Mutating a nanobody against a papain fold toxin domain

The starting design is a 122-residue nanobody that sits across several loops and a helix of its target, a papain fold toxin domain-containing protein from Flavobacteriales. All structures and outcomes here are computed, not measured, and real binding may differ.

Target sequence: MKGEILTLRSETDYIWSNTFNQTITKNSEHVAVKVGNIVYDNLFPKWIEYSKWLMDLEVGRYPVPMPTITPF

Starting nanobody: QVQLVETGGGLVQAGGSLRLSCAASGNTFIFNLMGWYRQAPGKQRELVAAIFSNERAYYADSVQGRFTISRDNAKNAVYLQMNSLTPEDTAVYFCNAVDYRRGYDYGESDYWGQGTQVTVSS

Predicted structure:
């Protein structure tokens, strides 16, 4: 089964989560694993669909660019 | 058992408006993400709009500026105001609710309604 490591790097120190209504990092980086359209992220008790993961963490909107993708 | 019930669909002429409502029952918690998806014949289901419990809202490009999503957390309900409708908006509209805060052992966190038909005539 192929997967992708998703690495977020905020242009500030912080990444916001809409689900938790708070910041989730102070060192600008957050990592998750994507398999197909499903994201496994330690923030969530279970998997989350990729599009909803993007919305939750404000990905693709300043200060959080789209992830760096590393296949494995 | 959690159920989502959509109302407000129907037939409307192009340029008209409709307001969709979706209410949840069978739960005692507020969903952290609610939204609307639609599916037209022969097409894949697509996101229309979504809104978090903190009221942060997202829209598909095709509806931006015409549709407005809102929610009432006390009623555990989500609404979609649809203005300036065109025949391309014709679809079955599905309510969606997600609770990512519930643990793995509490069953499904992603809930869907049965859908409501919206038909826009020219």
């Amino acid at each position: 089964m192929k997967g992708e490591i998703l690495t977020l790097r905020s242009e500030t120190d912080y990444i916001w989560s809409n689900t938790f209504n708070q910041t989730i990092t102070k060192n600008s980086e957050h990592v998750a694993v994507k398999v197909g359209n499903i994201v496994y992220d330690n923030l969530f008790p279970k998997w989350i669909e990729y599009s909803k993961w993007l919305m939750d963490l404000e990905v693709g909107r300043y200060p959080v660019p789209m992830p760096t993708i590393t296949p494995f | 058992q959690v159920q989502l019930v959509e109302t407000g669909g129907g037939l409307v002429q192009a340029g008209g408006s409709l307001r969709l409502s979706c209410a949840a029952s069978g739960n005692t918690f507020i969903f952290n993400l609610m939204g609307w998806y639609r599916q037209a014949p022969g097409k894949q289901r697509e996101l229309v709009a979504a809104i978090f419990s903190n009221e942060r809202a997202y829209y598909a490009d095709s509806v931006q500026g015409r549709f407005t999503i809102s929610r009432d957390n006390a009623k555990n309900a989500v609404y979609l105001q649809m203005n300036s409708l065109t025949p391309e908006d014709t679809a079955v509209y599905f309510c969606n609710a997600v609770d990512y805060r519930r643990g793995y052992d509490y069953g499904e966190s992603d809930y869907w309604g049965q859908g409501t038909q919206v038909t826009v005539s020219s």

Numbering runs sequentially along each chain, not by an antibody scheme, and residues belong to the nanobody unless marked as the target's. Framework L47 joins A50, F52 and Y58 of the CDR2 loop around target M55. N32 in CDR1 hydrogen-bonds to target T19, and N54 in CDR2 to target N18 and N21. In CDR3, Y100 lies against target F44, I48 and K52, while N96 and D110 make polar contacts with that lysine. Each mutant is built from and compared with the parent, the best design so far.

The first mutant changes Y to S at position 58 and V to I at position 98. Predicted affinity turns out far lower, and the parent stays. Y58 rests on target M55 and R61 and hydrogen-bonds to target E58 and the M55 backbone, whereas V98 in CDR3 only grazes target K52. The mutant cannot be placed reliably, but serine is plausibly too small to replace the ring.

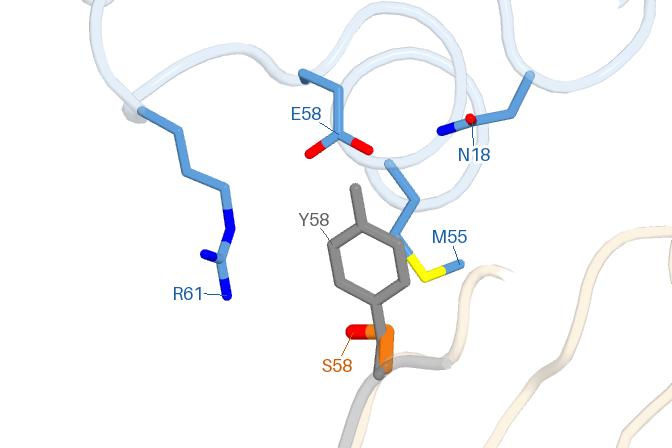
Y to S at position 58, with the old side chain gray, the new one orange, and target M55, E58 and R61 blue. Each close-up shows one of several predicted models, with close polar atoms joined by dashes; some don't hold up in repeat predictions, and the text doesn't count them.

Next come A to E at position 50, Y to K at position 58 and Y to W at position 100. Prediction classes this mutant as strongly affinity-reducing, and it is dropped. Its pose is uncertain. A50 and Y58 both cover target M55, and charged replacements probably suit that hydrophobic side chain poorly.

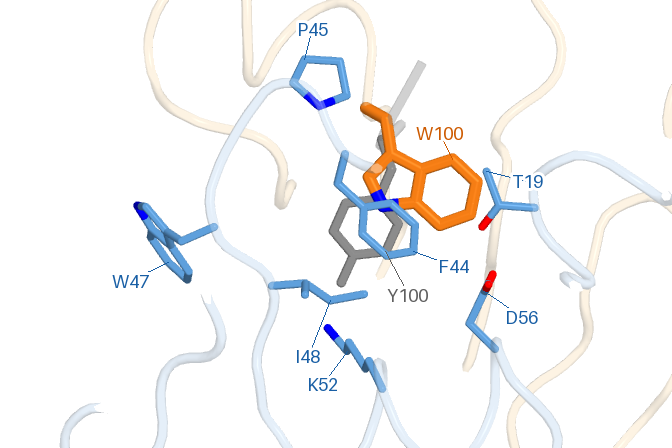
Y to W at position 100, laid onto the parent's pose, near target F44, I48 and K52.

If the parent takes N to M at position 54 and D to Y at position 110, it is expected to bind far less strongly, so neither is kept. No dependable pose emerges. Methionine cannot reproduce the amide's hydrogen bonds to target N18 and N21, nor tyrosine the salt bridge to target K52, and either loss could matter.

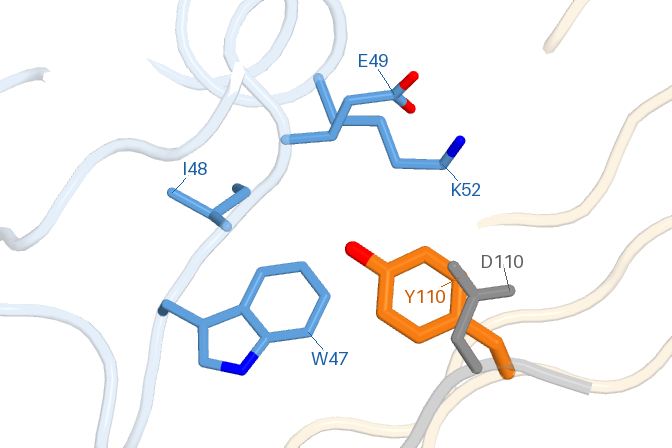
D to Y at position 110, near target W47, E49 and K52.

With F to L at position 52 and V to I at position 98, the modelled grip loosens sharply, and the parent stands. F52 spans target N18, M55 and D56. Leucine may be too small for that surface, though the mutant's placement is unclear and position 98 could share the blame.

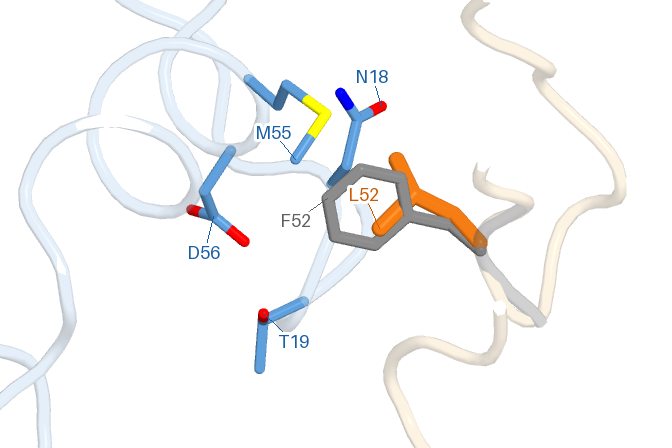
F to L at position 52, laid onto the parent's pose, near target N18, M55 and D56.

Another mutant combines Y to F at position 58, G to Y at position 103 and G to D at position 107. Against the parent, it has a large predicted advantage and becomes the new parent. F58 gives up tyrosine's hydrogen bonds but lies against target M55, E58 and R61. In CDR3, Y103 makes no lasting contact and D107 only brushes target K46. Framework Y37 gains a hydrogen bond to target K52. The ring may settle better without its hydroxyl, but that change is not isolated.

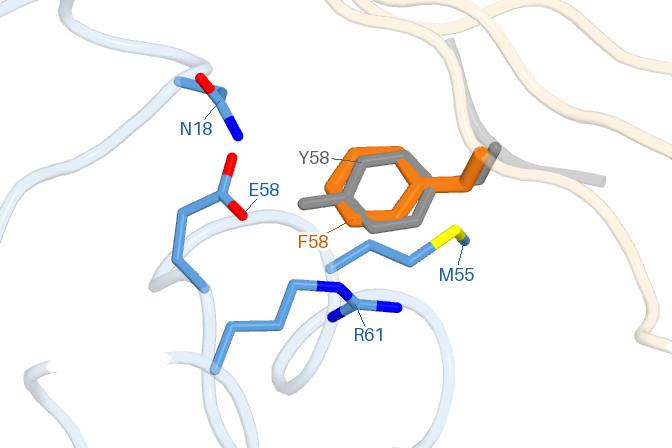
Y to F at position 58, near target M55, E58 and R61.

After Y to G at position 103 and Y to D at position 104, computed binding resembles that of the parent, which is retained. Neither tyrosine holds the target steadily. G103 grazes target P45, and D104 makes a backbone hydrogen bond to target K46. The tie hints that Y103 is dispensable in this parent.

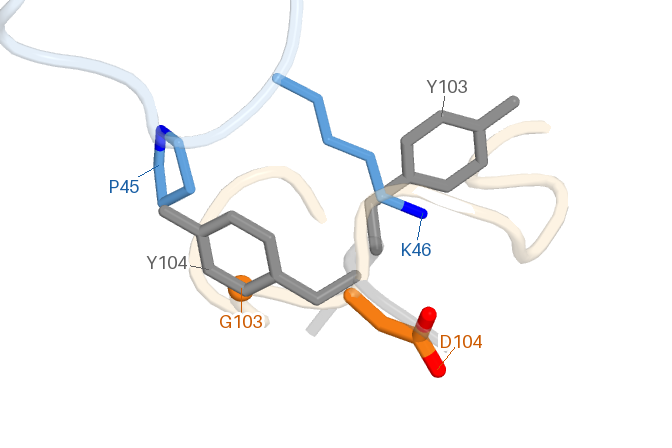
Y to G at position 103 and Y to D at position 104, with the parent laid onto the new pose, near target P45 and K46.

Following Y to W at position 100 and D to W at position 110, predicted affinity is lower, and both are discarded. W100 keeps the tyrosine's packing partners and hydrogen-bonds to target T19. W110 leans on target E49 and K52, removing a like-charge pairing with the former but also the salt bridge to the latter. L47 also loses target M55, and V98 loses target K52. The added bulk apparently fails to repay these losses.

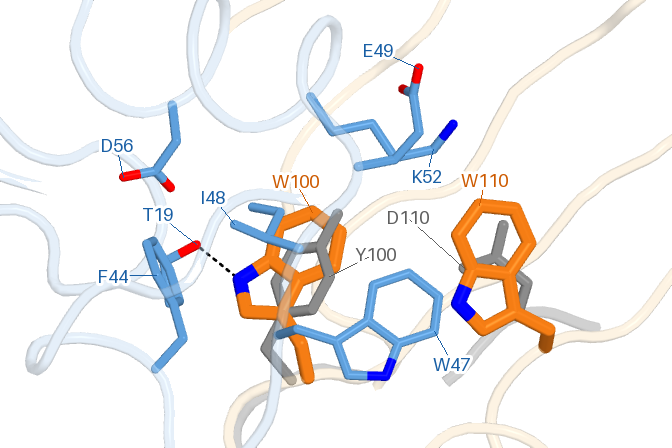
Y to W at position 100 and D to W at position 110, near target F44, I48, E49 and K52.

The mutant with N to R at position 32 and D to S at position 110 is predicted to be strongly affinity-reducing and is set aside. R32 still touches target T19 but lacks the hydrogen bond, and S110 lets go of target K52. Losing these polar links is the likely cost.

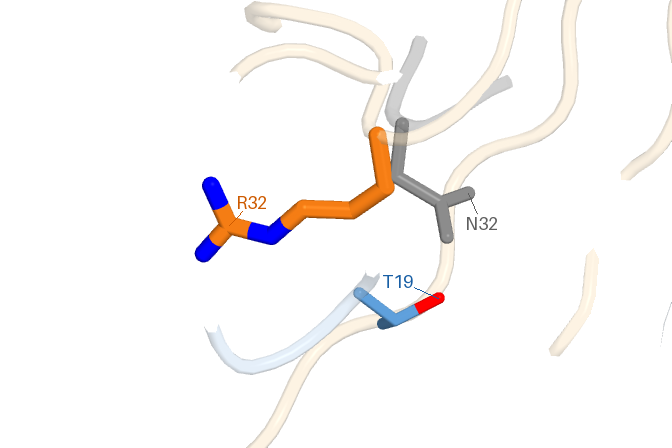
N to R at position 32, beside target T19.

Given D to N at position 99 and R to G at position 101, the nanobody is expected to bind more strongly, and both carry forward. Position 99 has no stable contact before or after. R101 rests on target T19, while G101 merely skims target P45. These contacts do not explain the gain.

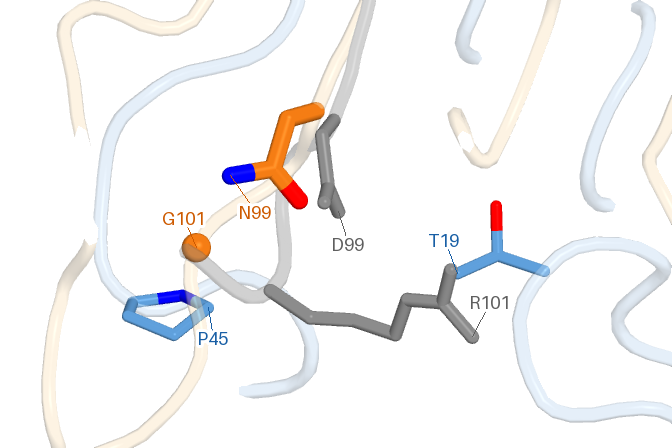
R to G at position 101 and D to N at position 99, with target T19 and P45.

With D to S at position 105 and D to E at position 110, the modelled grip neither tightens nor loosens, so the parent stays. Position 105 gives up only a faint touch on target K46. E110 preserves the salt bridge to target K52, although N96 loses its hydrogen bond there. Either acid seems to serve.

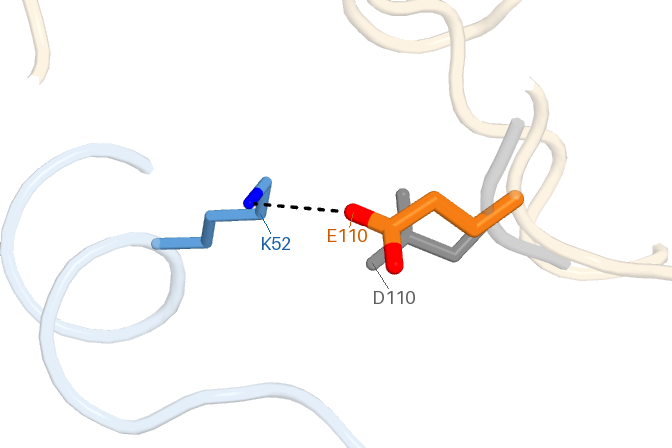
D to E at position 110, beside target K52.

Comparing V to D at position 98 plus R to D at position 102 with the parent, the predicted advantage goes to the mutant, which takes over. D98 turns a packing contact with target K52 into a salt bridge, while position 102 goes from no steady contact to brushing target P45 and K46. N32 gains a hydrogen bond to target T19, and Y100 trades packing against that threonine for packing and a hydrogen bond with target D56. Extra negative charge plausibly suits the nearby target lysines.

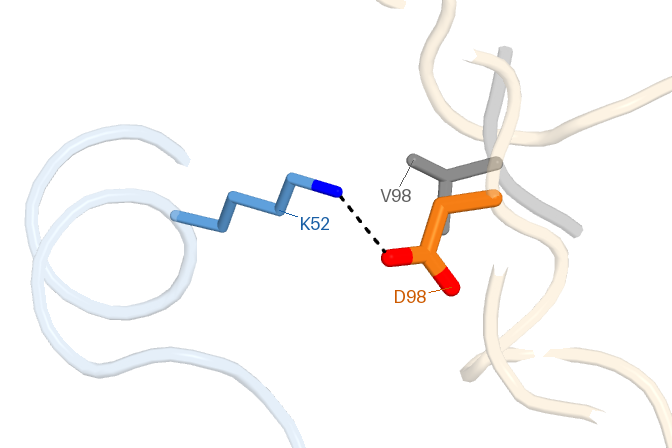
V to D at position 98, beside target K52.

With Y to G at position 100, D to N at position 105 and S to I at position 109, computed binding trails the parent's badly, and none is kept. Y100 covers target F44, I48 and D56 and hydrogen-bonds to target T19, D56 and the K46 backbone; glycine keeps none of this. N105 loses a backbone hydrogen bond to target K46, and Y103 slips off target P45. New packing of I109 against target W47 seems too little compensation.

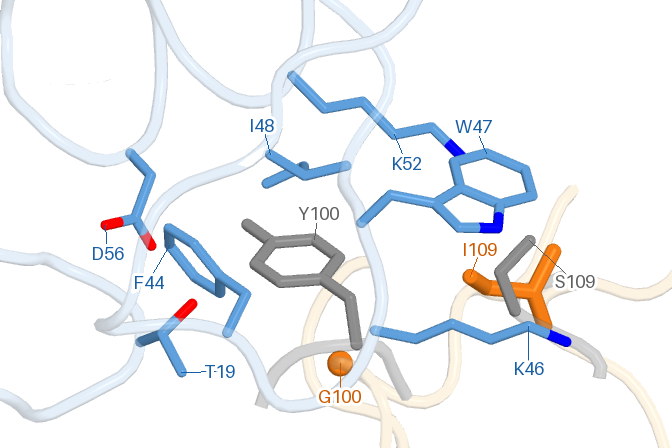
Y to G at position 100 and S to I at position 109, near target F44, W47, I48 and D56.

Following L to D at position 33, Y to M at position 103 and D to E at position 110, predicted affinity comes out far lower, leaving the parent in place. D33 keeps leucine's contact with target K52 and adds a salt bridge. E110 also bridges to it, but sits near target E49. M103 scarcely reaches target P45, N32 loses its hydrogen bond to target T19, and Y100 leaves target D56. Another acid may crowd too much negative charge around the lysine.

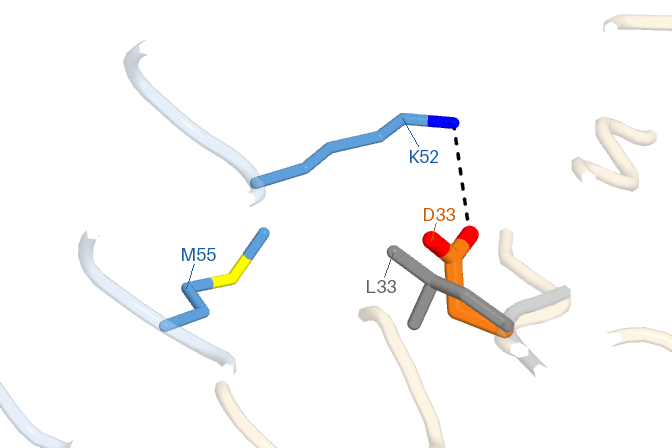
L to D at position 33, near target K52 and M55.

The pairing of Y to R at position 100 and Y to L at position 103 is classed by prediction as affinity-reducing and is not adopted. R100 touches target I48 and hydrogen-bonds to the backbone of target W47, but abandons target F44 and D56 and brings positive charge near target K52. L103 hardly meets target P45, and N32 loses its hydrogen bond. These changes probably outweigh a new salt bridge from D105 to target K46.

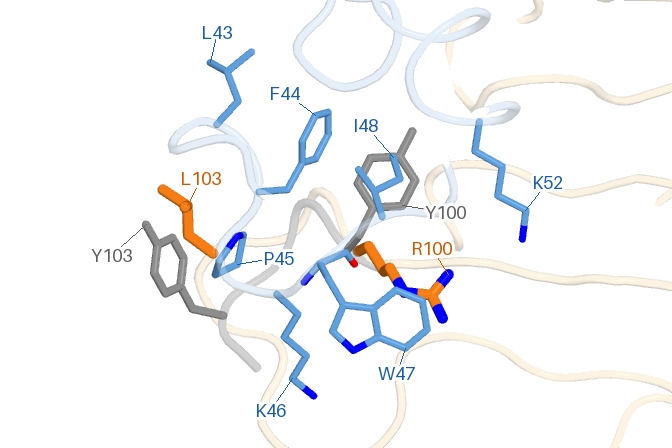
Y to R at position 100 and Y to L at position 103, near target P45, W47, I48 and K52.

If the parent takes N to D at position 54 and Y to G at position 100, it is expected to bind far less strongly, so it stays unchanged. The mutant has no trustworthy pose. Glycine removes the ring, and aspartate lacks the amide donor available to target N18 and N21, so both patches may suffer.

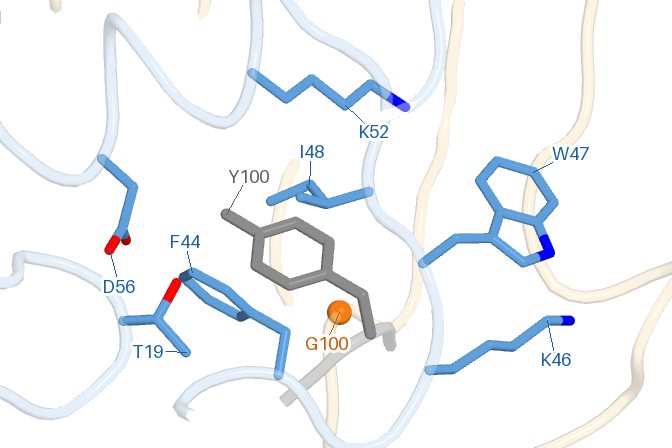
Y to G at position 100, near target T19, F44, I48 and D56.

With F to Y at position 58, N to Y at position 99 and Y to G at position 103, the modelled grip loosens greatly, and the parent remains. Y58 recovers its hydrogen bonds but leaves target R61. Y99 loses asparagine's hydrogen bond to target K46, and G103 only grazes target P45. Packing of A50 against target M55 and N32 against target T19 also goes. This fits a preference for F58 without proving it.

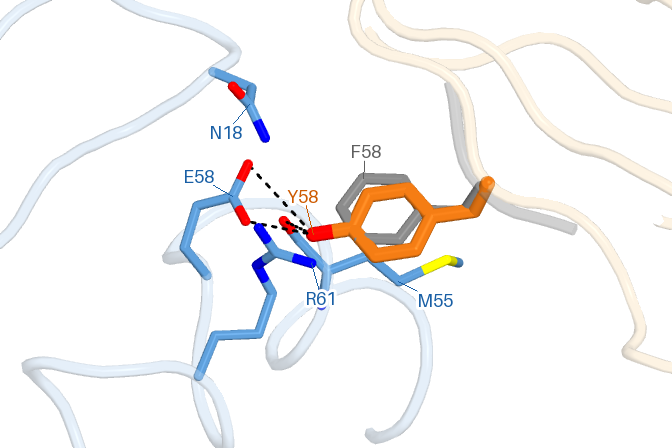
F to Y at position 58, near target M55, E58 and R61.

The best design carries F58, D98, N99, G101, D102, Y103 and D107. It has a confidently modelled interface and is predicted to bind far better than the start.

Final nanobody: QVQLVETGGGLVQAGGSLRLSCAASGNTFIFNLMGWYRQAPGKQRELVAAIFSNERAFYADSVQGRFTISRDNAKNAVYLQMNSLTPEDTAVYFCNADNYGDYYDYDESDYWGQGTQVTVSS

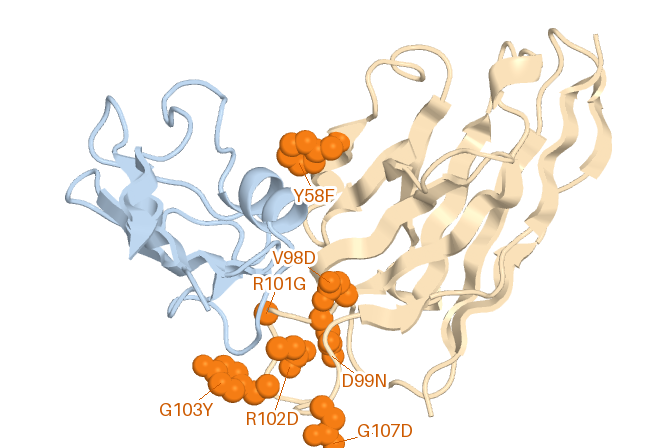
The final complex, with the target pale blue, the nanobody pale orange, and side chains that differ from the start as orange spheres.

The predictions favor a hydrophobic cover for target M55, made from L47, A50 and aromatic rings at positions 52 and 58, probably phenylalanine at both. They favor tyrosine at position 100, combining packing against target F44 and I48 with hydrogen bonds, and asparagines at positions 32 and 54 for the target loop from N18 to N21. Target K52 appears best served by acids at positions 98 and 110, with leucine at 33, while N99 and Y103 meet target K46 and P45. Because mutations come in groups, these preferences are inferences. They suggest avoiding smaller side chains in place of the rings at 52, 58 and 100, charges over target M55, loss of the acid at 110, and either a positive charge or a further acid beside target K52.